Engineer: The target is a CheY chemotaxis protein, or CheY-like receiver domain, from Maribacter: MSSVFLVIDDDLVSQFTARYAVEQCSTDTQIYVCESAIEALELLTKLKNEDKPIPDYILLDLVMPEMDGWEFIDQLQNYNANINKIKVFIMSAFTNSKDREKAKQHQFIEGYYEKPLSKNMVQNMIK

The starting binder is an antibody Fv, numbered sequentially along each chain: VH: QVQLQESGPGLVKPSQTLSLTCSFSGFSLSSRSYLVGWIRQPSGKGLEWLAYILSGDDADYNPSLKSRLTISKDTSKNQVSLKITSVTAADTAVYFCARLGRRGFDYWGQGTLVTVSS VL: DIQMTQSTSSLSASVGDRVTITCRASQRINKRLAWYQQKPGKAVKLLIYYASKLQSGVPSRFSGSGSGTDYTLTISSLQQEDFATYFCQQSYTDPLTFGQGTKLEIK

Predicted structure:
Amino acid sequence: MSSVFLVIDDDLVSQFTARYAVEQCSTDTQIYVCESAIEALELLTKLKNEDKPIPDYILLDLVMPEMDGWEFIDQLQNYNANINKIKVFIMSAFTNSKDREKAKQHQFIEGYYEKPLSKNMVQNMIK
Amino acid sequence: QVQLQESGPGLVKPSQTLSLTCSFSGFSLSSRSYLVGWIRQPSGKGLEWLAYILSGDDADYNPSLKSRLTISKDTSKNQVSLKITSVTAADTAVYFCARLGRRGFDYWGQGTLVTVSS
Amino acid sequence: DIQMTQSTSSLSASVGDRVTITCRASQRINKRLAWYQQKPGKAVKLLIYYASKLQSGVPSRFSGSGSGTDYTLTISSLQQEDFATYFCQQSYTDPLTFGQGTKLEIK
Repeated sequence: MSSVFLVIDDDLVSQFTARYAVEQCSTDTQIYVCESAIEALELLTKLKNEDKPIPDYILLDLVMPEMDGWEFIDQLQNYNANINKIKVFIMSAFTNSKDREKAKQHQFIEGYYEKPLSKNMVQNMIK
Repeated sequence: QVQLQESGPGLVKPSQTLSLTCSFSGFSLSSRSYLVGWIRQPSGKGLEWLAYILSGDDADYNPSLKSRLTISKDTSKNQVSLKITSVTAADTAVYFCARLGRRGFDYWGQGTLVTVSS
Repeated sequence: DIQMTQSTSSLSASVGDRVTITCRASQRINKRLAWYQQKPGKAVKLLIYYASKLQSGVPSRFSGSGSGTDYTLTISSLQQEDFATYFCQQSYTDPLTFGQGTKLEIK
């Protein structure tokens, strides 16, 4: 069964590293890359309207201009129950205890990883 | 101050291996915020991406050239090296190393000309 | 592979002109497009990233636009130092590919 990933990160190095890590795990993966939370919300709406598979996994950077990752999660929660099947992982360049604690307590967030994304991290997500 | 400098042989004979070294300063690959890659430009032509090195000694290569390319790093010396085997006249170009940052290839070396000639 | 085509290889203009350079991708690249400036004897310079965002230190007379397969770089009032070769580059998928360049020359 094909797994669909959405990477949301305005950092080009993080985007390339994530794409590489996902592609090394399986030829059965599909990946969307969005540079912003707004682009990601537009993509999710487009996929749903076109009856295309929505992502199984979202890899989300917290620090982004205009709409940050926490605001994205708030917007994502306003979707219907089918969105709740999406596993959201936070990707962070720098660990801070406040964001890590908030992520641990959040019912919508599956995990918290330090960038760069690795093949092992992706393998653990798919399990 | 971010700087990159290429060094290479200038002249290489056909069928030989071309070796290039990029020495850089002002950033580190150990920070995992940057990649270093190689881009070449034949005379009067466009730019062609060759490779960049990833964390953990993984590398990503242009598929059309992958069988002839090897990129490697020496983190302690702030150097990235590229080898191209079995060169032909088509490999004559100016070779650049460049840093890939969050927005793109934001710092480039000045380039080094390599001529493949009998 | 995604082919990047700059249909104009050379363009003549005068100081003060508004100049537009175009770039077309062989498939949709979702604004994963950068513009670079190359001058002889100088390091290549990043001007525009994500199709329309201006890199730090780049004069505001430079702008980028486009979506899908069609992208443009605009210089609103050409200066003497802007005579150079300009390349587009897609970062949507590997291999990273560049346009062949547009040389901007003095009329």

Where do they meet?

Analyst: Every structure and outcome here is a computed prediction, untested by experiment. The site centres on a hydrophobic helical surface of the target. Heavy-chain L35 and L100 cover target V13, heavy-chain Y52 and L100 join light-chain S91 and L96 around target F16, and heavy-chain L54 and D58 lie against target Y20. Acidic patches add salt bridges: target D10 and D11 with heavy-chain R102, and target E35 and E39 with light-chain K53 and R32, respectively.

Engineer: Would heavy-chain L to Y at position 100 make the binder better?

Analyst: Probably not; it looks far worse than the starting design, our incumbent. This CDR-H3 leucine rests against target V13 and F16, whereas the mutant has no reliable binding pose. Tyrosine's larger, rigid ring and polar hydroxyl may not fit that hydrophobic space.

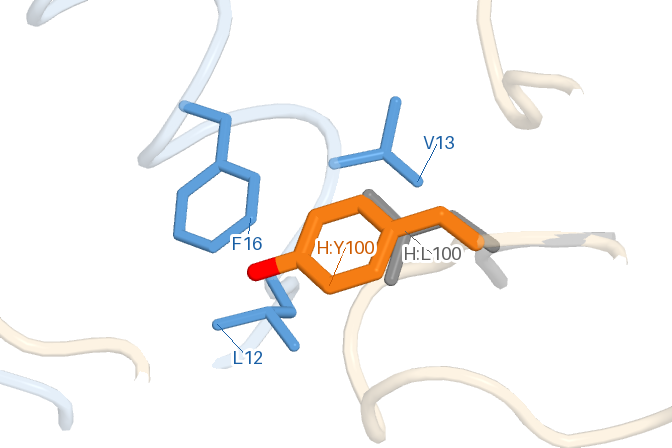
Heavy-chain L to Y at position 100, overlaid on the earlier pose, with the old side chain gray, the new one orange and target L12, V13 and F16 blue. In every panel, a dashed line is a polar contact in that particular model; a bond that most other predictions lack is treated as absent in the text.

Engineer: Does heavy-chain S to I at position 33 leave the target bound more firmly than the incumbent does?

Analyst: No, much less firmly, by prediction. The CDR-H1 serine only grazes target V13, and with isoleucine the complex cannot be modelled with confidence. There may be too little room for a branched side chain, even beside a hydrophobic target residue.

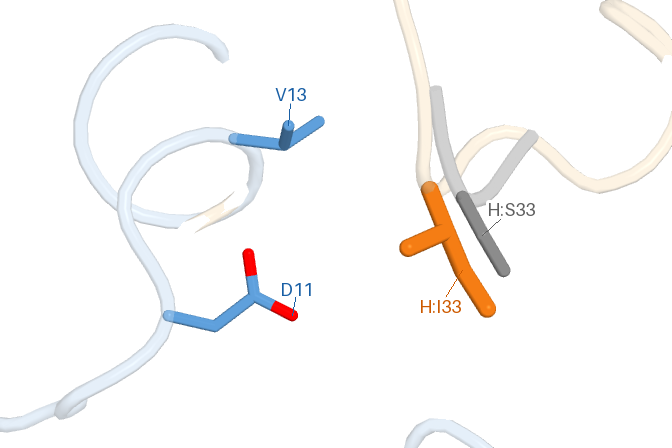
Heavy-chain S to I at position 33, overlaid on the earlier pose, with target D11 and V13.

Engineer: Assess whether heavy-chain L to N at position 35 damages binding.

Analyst: It does; predicted binding suffers badly. Leucine in CDR-H1 covers target V13, and the mutant finds no dependable pose. Asparagine's amide needs hydrogen-bond partners that a valine side chain cannot offer, which may explain the loss.

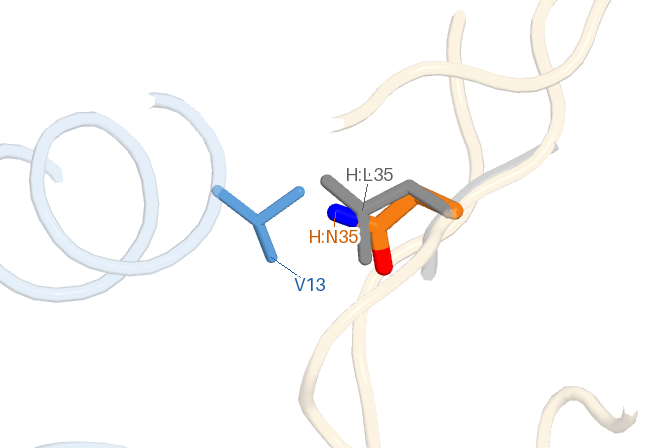
Heavy-chain L to N at position 35, overlaid on the earlier pose, with target V13.

Engineer: Is light-chain R to Y at position 32 an upgrade or a downgrade?

Analyst: A large predicted downgrade. This CDR-L1 arginine hydrogen-bonds to the backbone of target V33 and forms a salt bridge with target E39. With tyrosine the pose is uncertain, plausibly because a neutral ring cannot reproduce that combination of charge and hydrogen bonding.

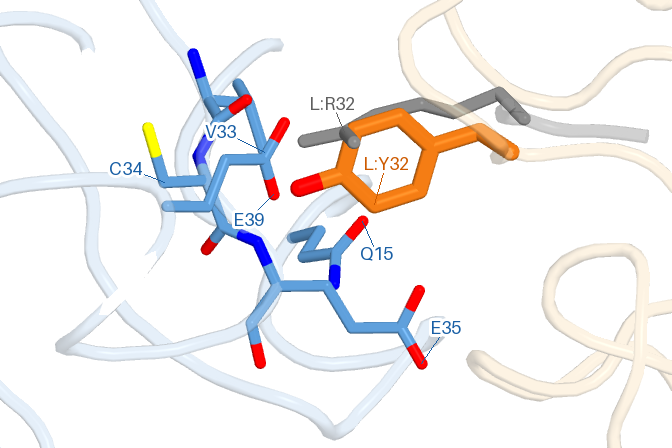
Light-chain R to Y at position 32, overlaid on the earlier pose, with target Q15, V33, C34, E35 and E39.

Engineer: Would light-chain T to D at position 93 compromise the binder's hold?

Analyst: Yes, it is expected to, severely. The CDR-L3 threonine has no lasting contact with the target, and the mutant cannot be placed reliably, so contacts don't explain this result. The added charge might disturb the loop.

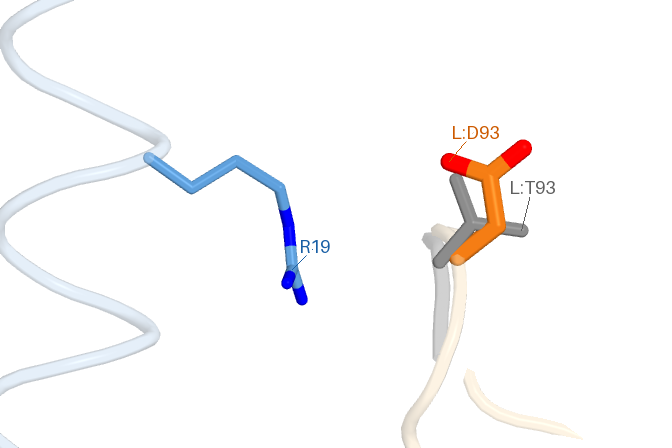
Light-chain T to D at position 93, overlaid on the earlier pose, with target R19.

Engineer: Assume heavy-chain S to T at position 33 is introduced. Is binding predicted to drop?

Analyst: Yes, it is predicted to drop, though less than with isoleucine. Serine's glancing contact with target V13 gives way to an uncertain pose. Threonine keeps the hydroxyl, so even its extra methyl group seems unwelcome.

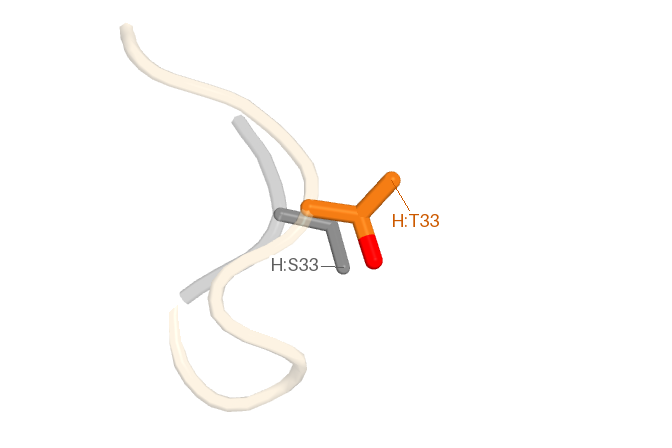
Heavy-chain S to T at position 33, with no target residue close enough to draw.

Engineer: Would heavy-chain R to K at position 102 make the binder better?

Analyst: Probably, yes, and this mutant becomes the incumbent. The CDR-H3 arginine forms salt bridges with target D10 and D11 and leans on D11. Lysine bridges only to D10, but lies against both aspartates and keeps the backbone-to-backbone hydrogen bond with target L12. Its slimmer tip may fit the acidic patch better while preserving the positive charge.

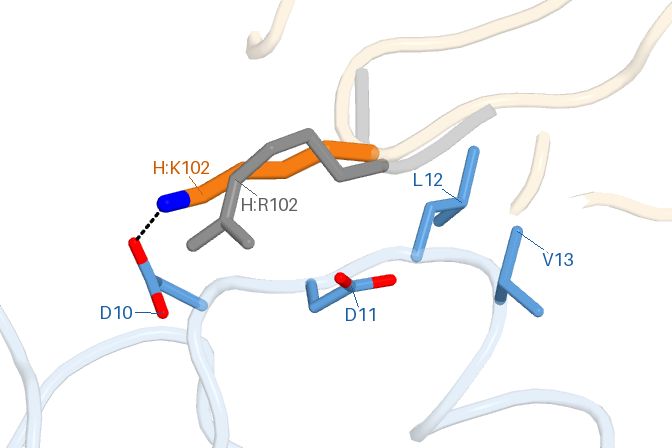
Heavy-chain R to K at position 102, with target D10, D11, L12 and V13.

Engineer: I'm curious whether heavy-chain L to D at position 100 holds the target more firmly than the new incumbent does.

Analyst: No, the modelled hold is far weaker. Leucine sits against target V13 and F16, while aspartate yields no convincing complex. Burying a charge there is probably costly. Together with the tyrosine result, this suggests that both shape and nonpolar character matter.

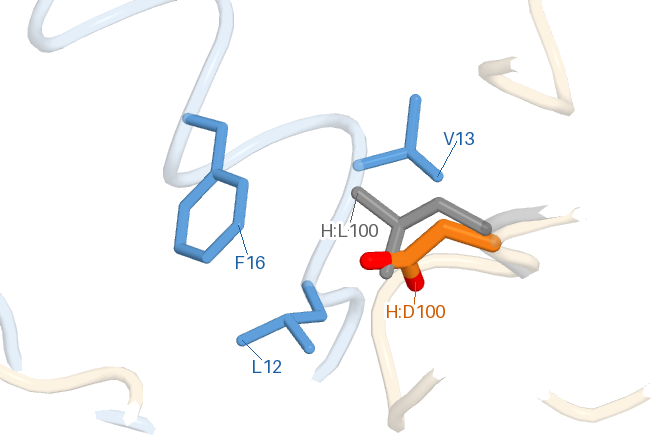
Heavy-chain L to D at position 100, overlaid on the earlier pose, with target L12, V13 and F16.

Engineer: Assess whether two heavy-chain mutations together, R to S at position 32 and S to Y at position 55, damage binding.

Analyst: They don't; predicted binding improves, and both join the incumbent. In CDR-H1, arginine contacts target P116 and, in the outgoing incumbent, forms a salt bridge with target E114. Serine gives up that bridge and sits against target K115 and P116. At position 55 in CDR-H2, serine scarcely reaches target P116, while tyrosine rests on it and on target T17. A ring may cover that surface better, but neither mutation can be credited alone.

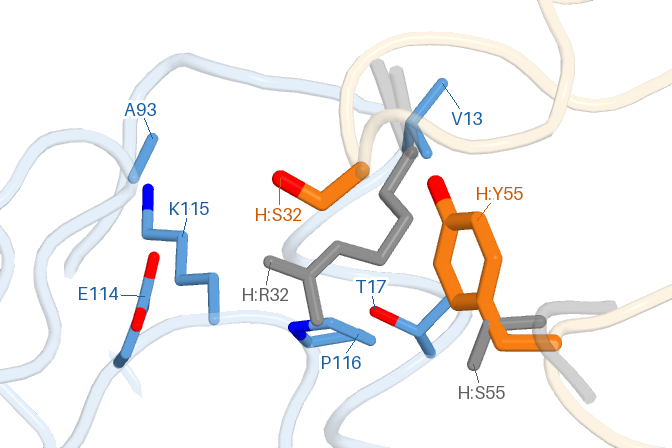
Heavy-chain R to S at position 32 and S to Y at position 55, with target V13, T17, A93, E114, K115 and P116.

Engineer: Is heavy-chain G to I at position 101 an upgrade or a downgrade?

Analyst: A steep downgrade, as computed. The CDR-H3 glycine just brushes target L12 and V13, and isoleucine leaves the pose unresolved. The loop may need glycine's small size or backbone freedom to position the residues on either side.

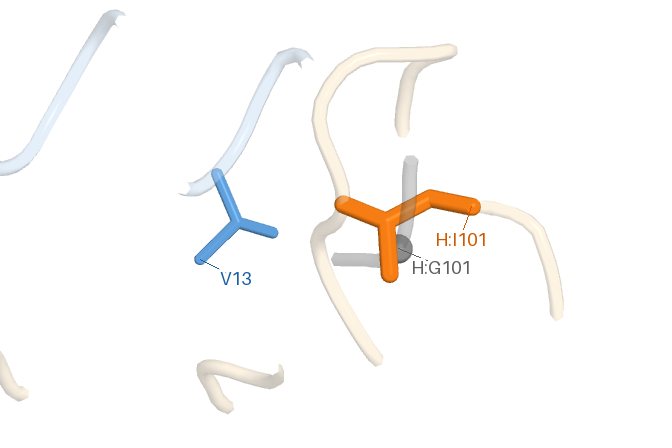
Heavy-chain G to I at position 101, overlaid on the earlier pose, with target V13.

Engineer: Would heavy-chain A to L at position 59 likely compromise the hold?

Analyst: Yes, the predicted hold weakens greatly. Either residue at this CDR-H2 position only skims target Y20, but contacts shift elsewhere. Heavy-chain Y52 loses its packing against target F16, as does heavy-chain K102 against target D10, while light-chain Y50 gains a hydrogen bond to target E39. The extra bulk may alter how the antibody sits.

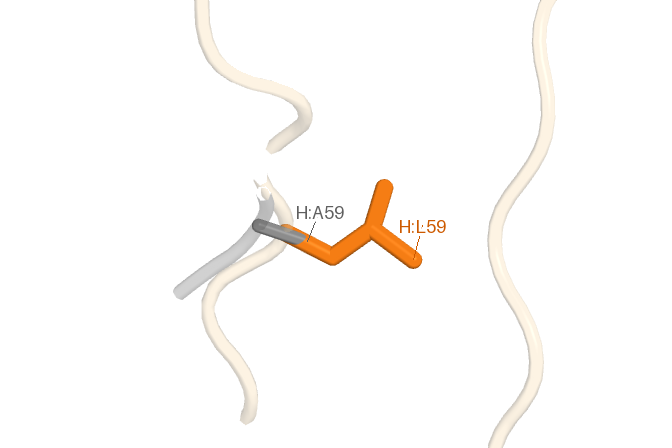
Heavy-chain A to L at position 59, with no target residue near enough to show.

Engineer: Suppose heavy-chain S to G at position 33 is introduced. Is binding predicted to drop?

Analyst: Yes, a drop is predicted. Glycine grazes target V13 as serine does, but heavy-chain Y55 comes away from target T17, although light-chain Y50 gains a hydrogen bond to target E39. Glycine may loosen the loop, whereas threonine and isoleucine may crowd it.

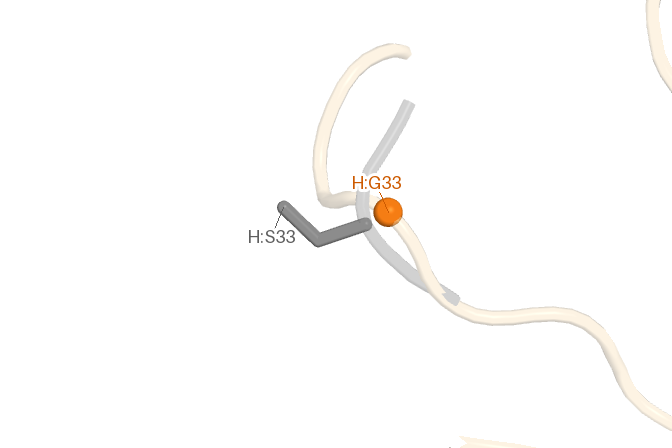
Heavy-chain S to G at position 33, with no target residue within drawing range.

Engineer: Would heavy-chain Y to H at position 55 make the binder better?

Analyst: Probably, yes, so histidine replaces tyrosine in the incumbent. Both rings lie against target T17 and P116, leaving the gain unexplained by contacts. The smaller ring may simply fit more comfortably.

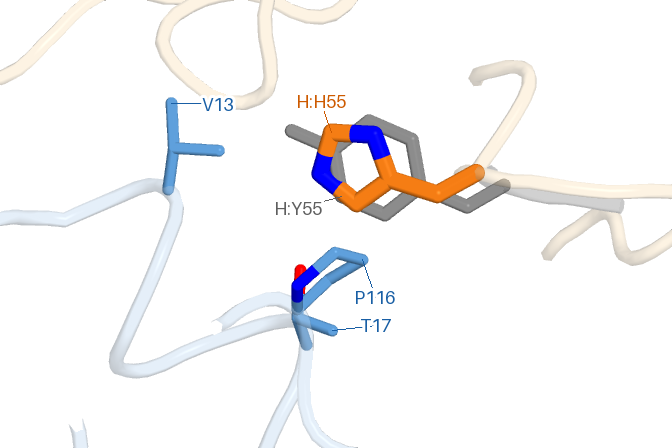
Heavy-chain Y to H at position 55, with target V13, T17 and P116.

Engineer: With heavy-chain D to N at position 60 and G to K at position 101, is the target bound more firmly?

Analyst: No, far less firmly, according to the prediction. In the incumbent, the CDR-H2 aspartate makes marginal contact with target Y20, as the glycine does with target L12 and V13. The double mutant has no trustworthy pose. Crowding at position 101 would fit the isoleucine result, but removing the charge at position 60 could also contribute.

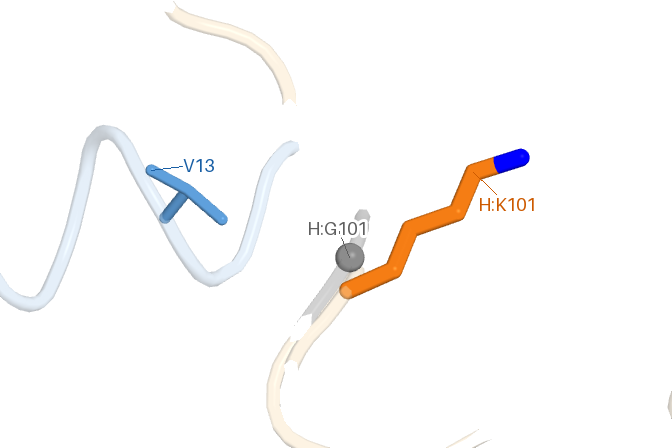
Heavy-chain G to K at position 101, overlaid on the earlier pose, with target V13.

Engineer: Assess whether combining heavy-chain S to I at position 33 and G to W at position 101 damages binding.

Analyst: It does; computed binding suffers heavily. Both original residues lightly touch target V13, and the glycine also brushes target L12. No clear pose emerges with the replacements. Bulk near the helix is a plausible cause, but isoleucine is already very harmful alone, so tryptophan's share is unknown.

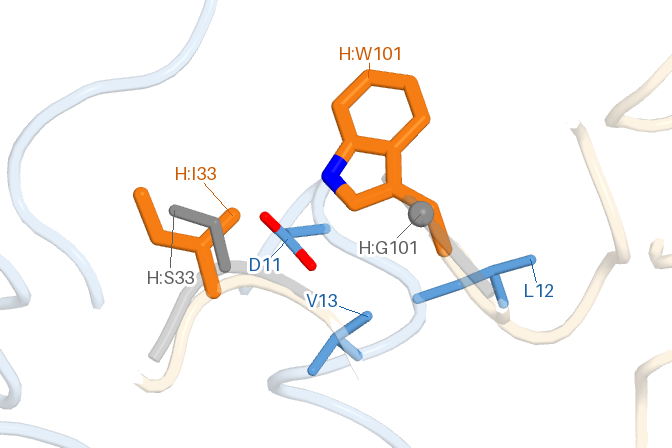
Heavy-chain S to I at position 33 and G to W at position 101, overlaid on the earlier pose, with target D11, L12 and V13.

Engineer: Is heavy-chain L to Q at position 35 an upgrade or a downgrade?

Analyst: A major downgrade in predicted binding. Leucine covers target V13, while glutamine leaves the antibody's placement in doubt. It is longer than asparagine yet also fares badly, suggesting that polarity matters more than reach here.

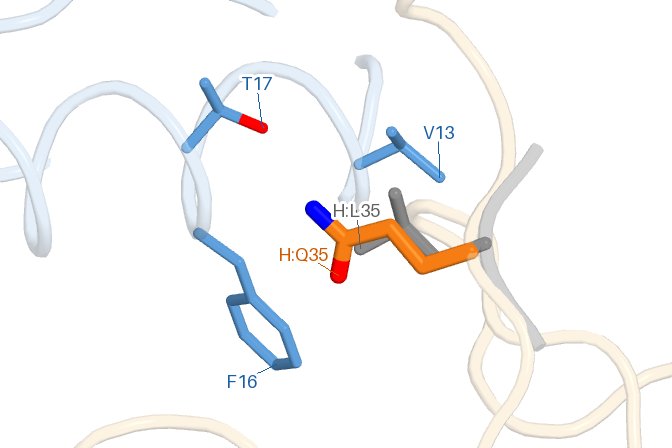
Heavy-chain L to Q at position 35, overlaid on the earlier pose, with target V13, F16 and T17.

Engineer: Would light-chain D to F at position 94 likely compromise the hold?

Analyst: Unlikely; the hold is predicted to tighten, making this mutant the incumbent. The CDR-L3 aspartate makes no persistent contact, whereas phenylalanine settles against target F16 and R19. Its ring probably extends the hydrophobic interface, since it can pack against both another aromatic ring and an arginine side chain.

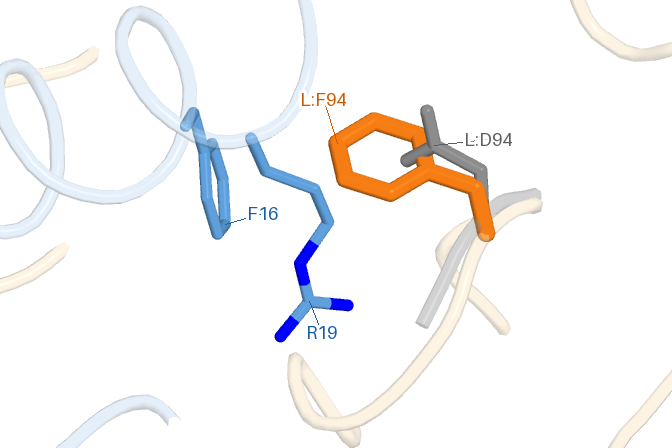
Light-chain D to F at position 94, with target F16 and R19.

Engineer: Which design ranks best overall?

Analyst: The current incumbent: VH: QVQLQESGPGLVKPSQTLSLTCSFSGFSLSSSSYLVGWIRQPSGKGLEWLAYILHGDDADYNPSLKSRLTISKDTSKNQVSLKITSVTAADTAVYFCARLGKRGFDYWGQGTLVTVSS VL: DIQMTQSTSSLSASVGDRVTITCRASQRINKRLAWYQQKPGKAVKLLIYYASKLQSGVPSRFSGSGSGTDYTLTISSLQQEDFATYFCQQSYTFPLTFGQGTKLEIK

It carries heavy-chain R to S at position 32, S to H at position 55 and R to K at position 102, plus light-chain D to F at position 94. It is predicted to bind far better than the start, and its interface is modelled with confidence.

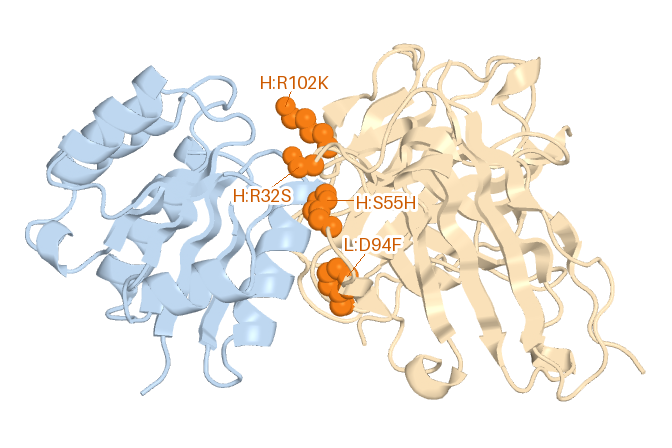
The whole final complex, with the target pale blue, the binder pale orange and side chains that differ from the start as orange spheres.

Engineer: What does this target want from a binder?

Analyst: The predictions favor nonpolar cover for target V13 and F16: leucines at heavy-chain positions 35 and 100, and phenylalanine at light-chain position 94. Heavy-chain Y52 and light-chain L96 also contact target F16, though no mutant probes them. Near target T17 and P116, they favor a compact ring at heavy-chain position 55, with histidine ahead of tyrosine. Heavy-chain S32 accompanies it, with no separately established benefit.

At the acidic patches, they favor positive side chains: lysine at heavy-chain position 102 for target D10 and D11, and arginine at light-chain position 32 for target E39 and the V33 backbone.

They also favor keeping heavy-chain S33, G101 and A59, although these hardly contact the target. They argue against added bulk at those positions, glycine at heavy-chain position 33, amides at heavy-chain position 35, aspartate or tyrosine at heavy-chain position 100, tyrosine at light-chain position 32 and aspartate at light-chain position 93.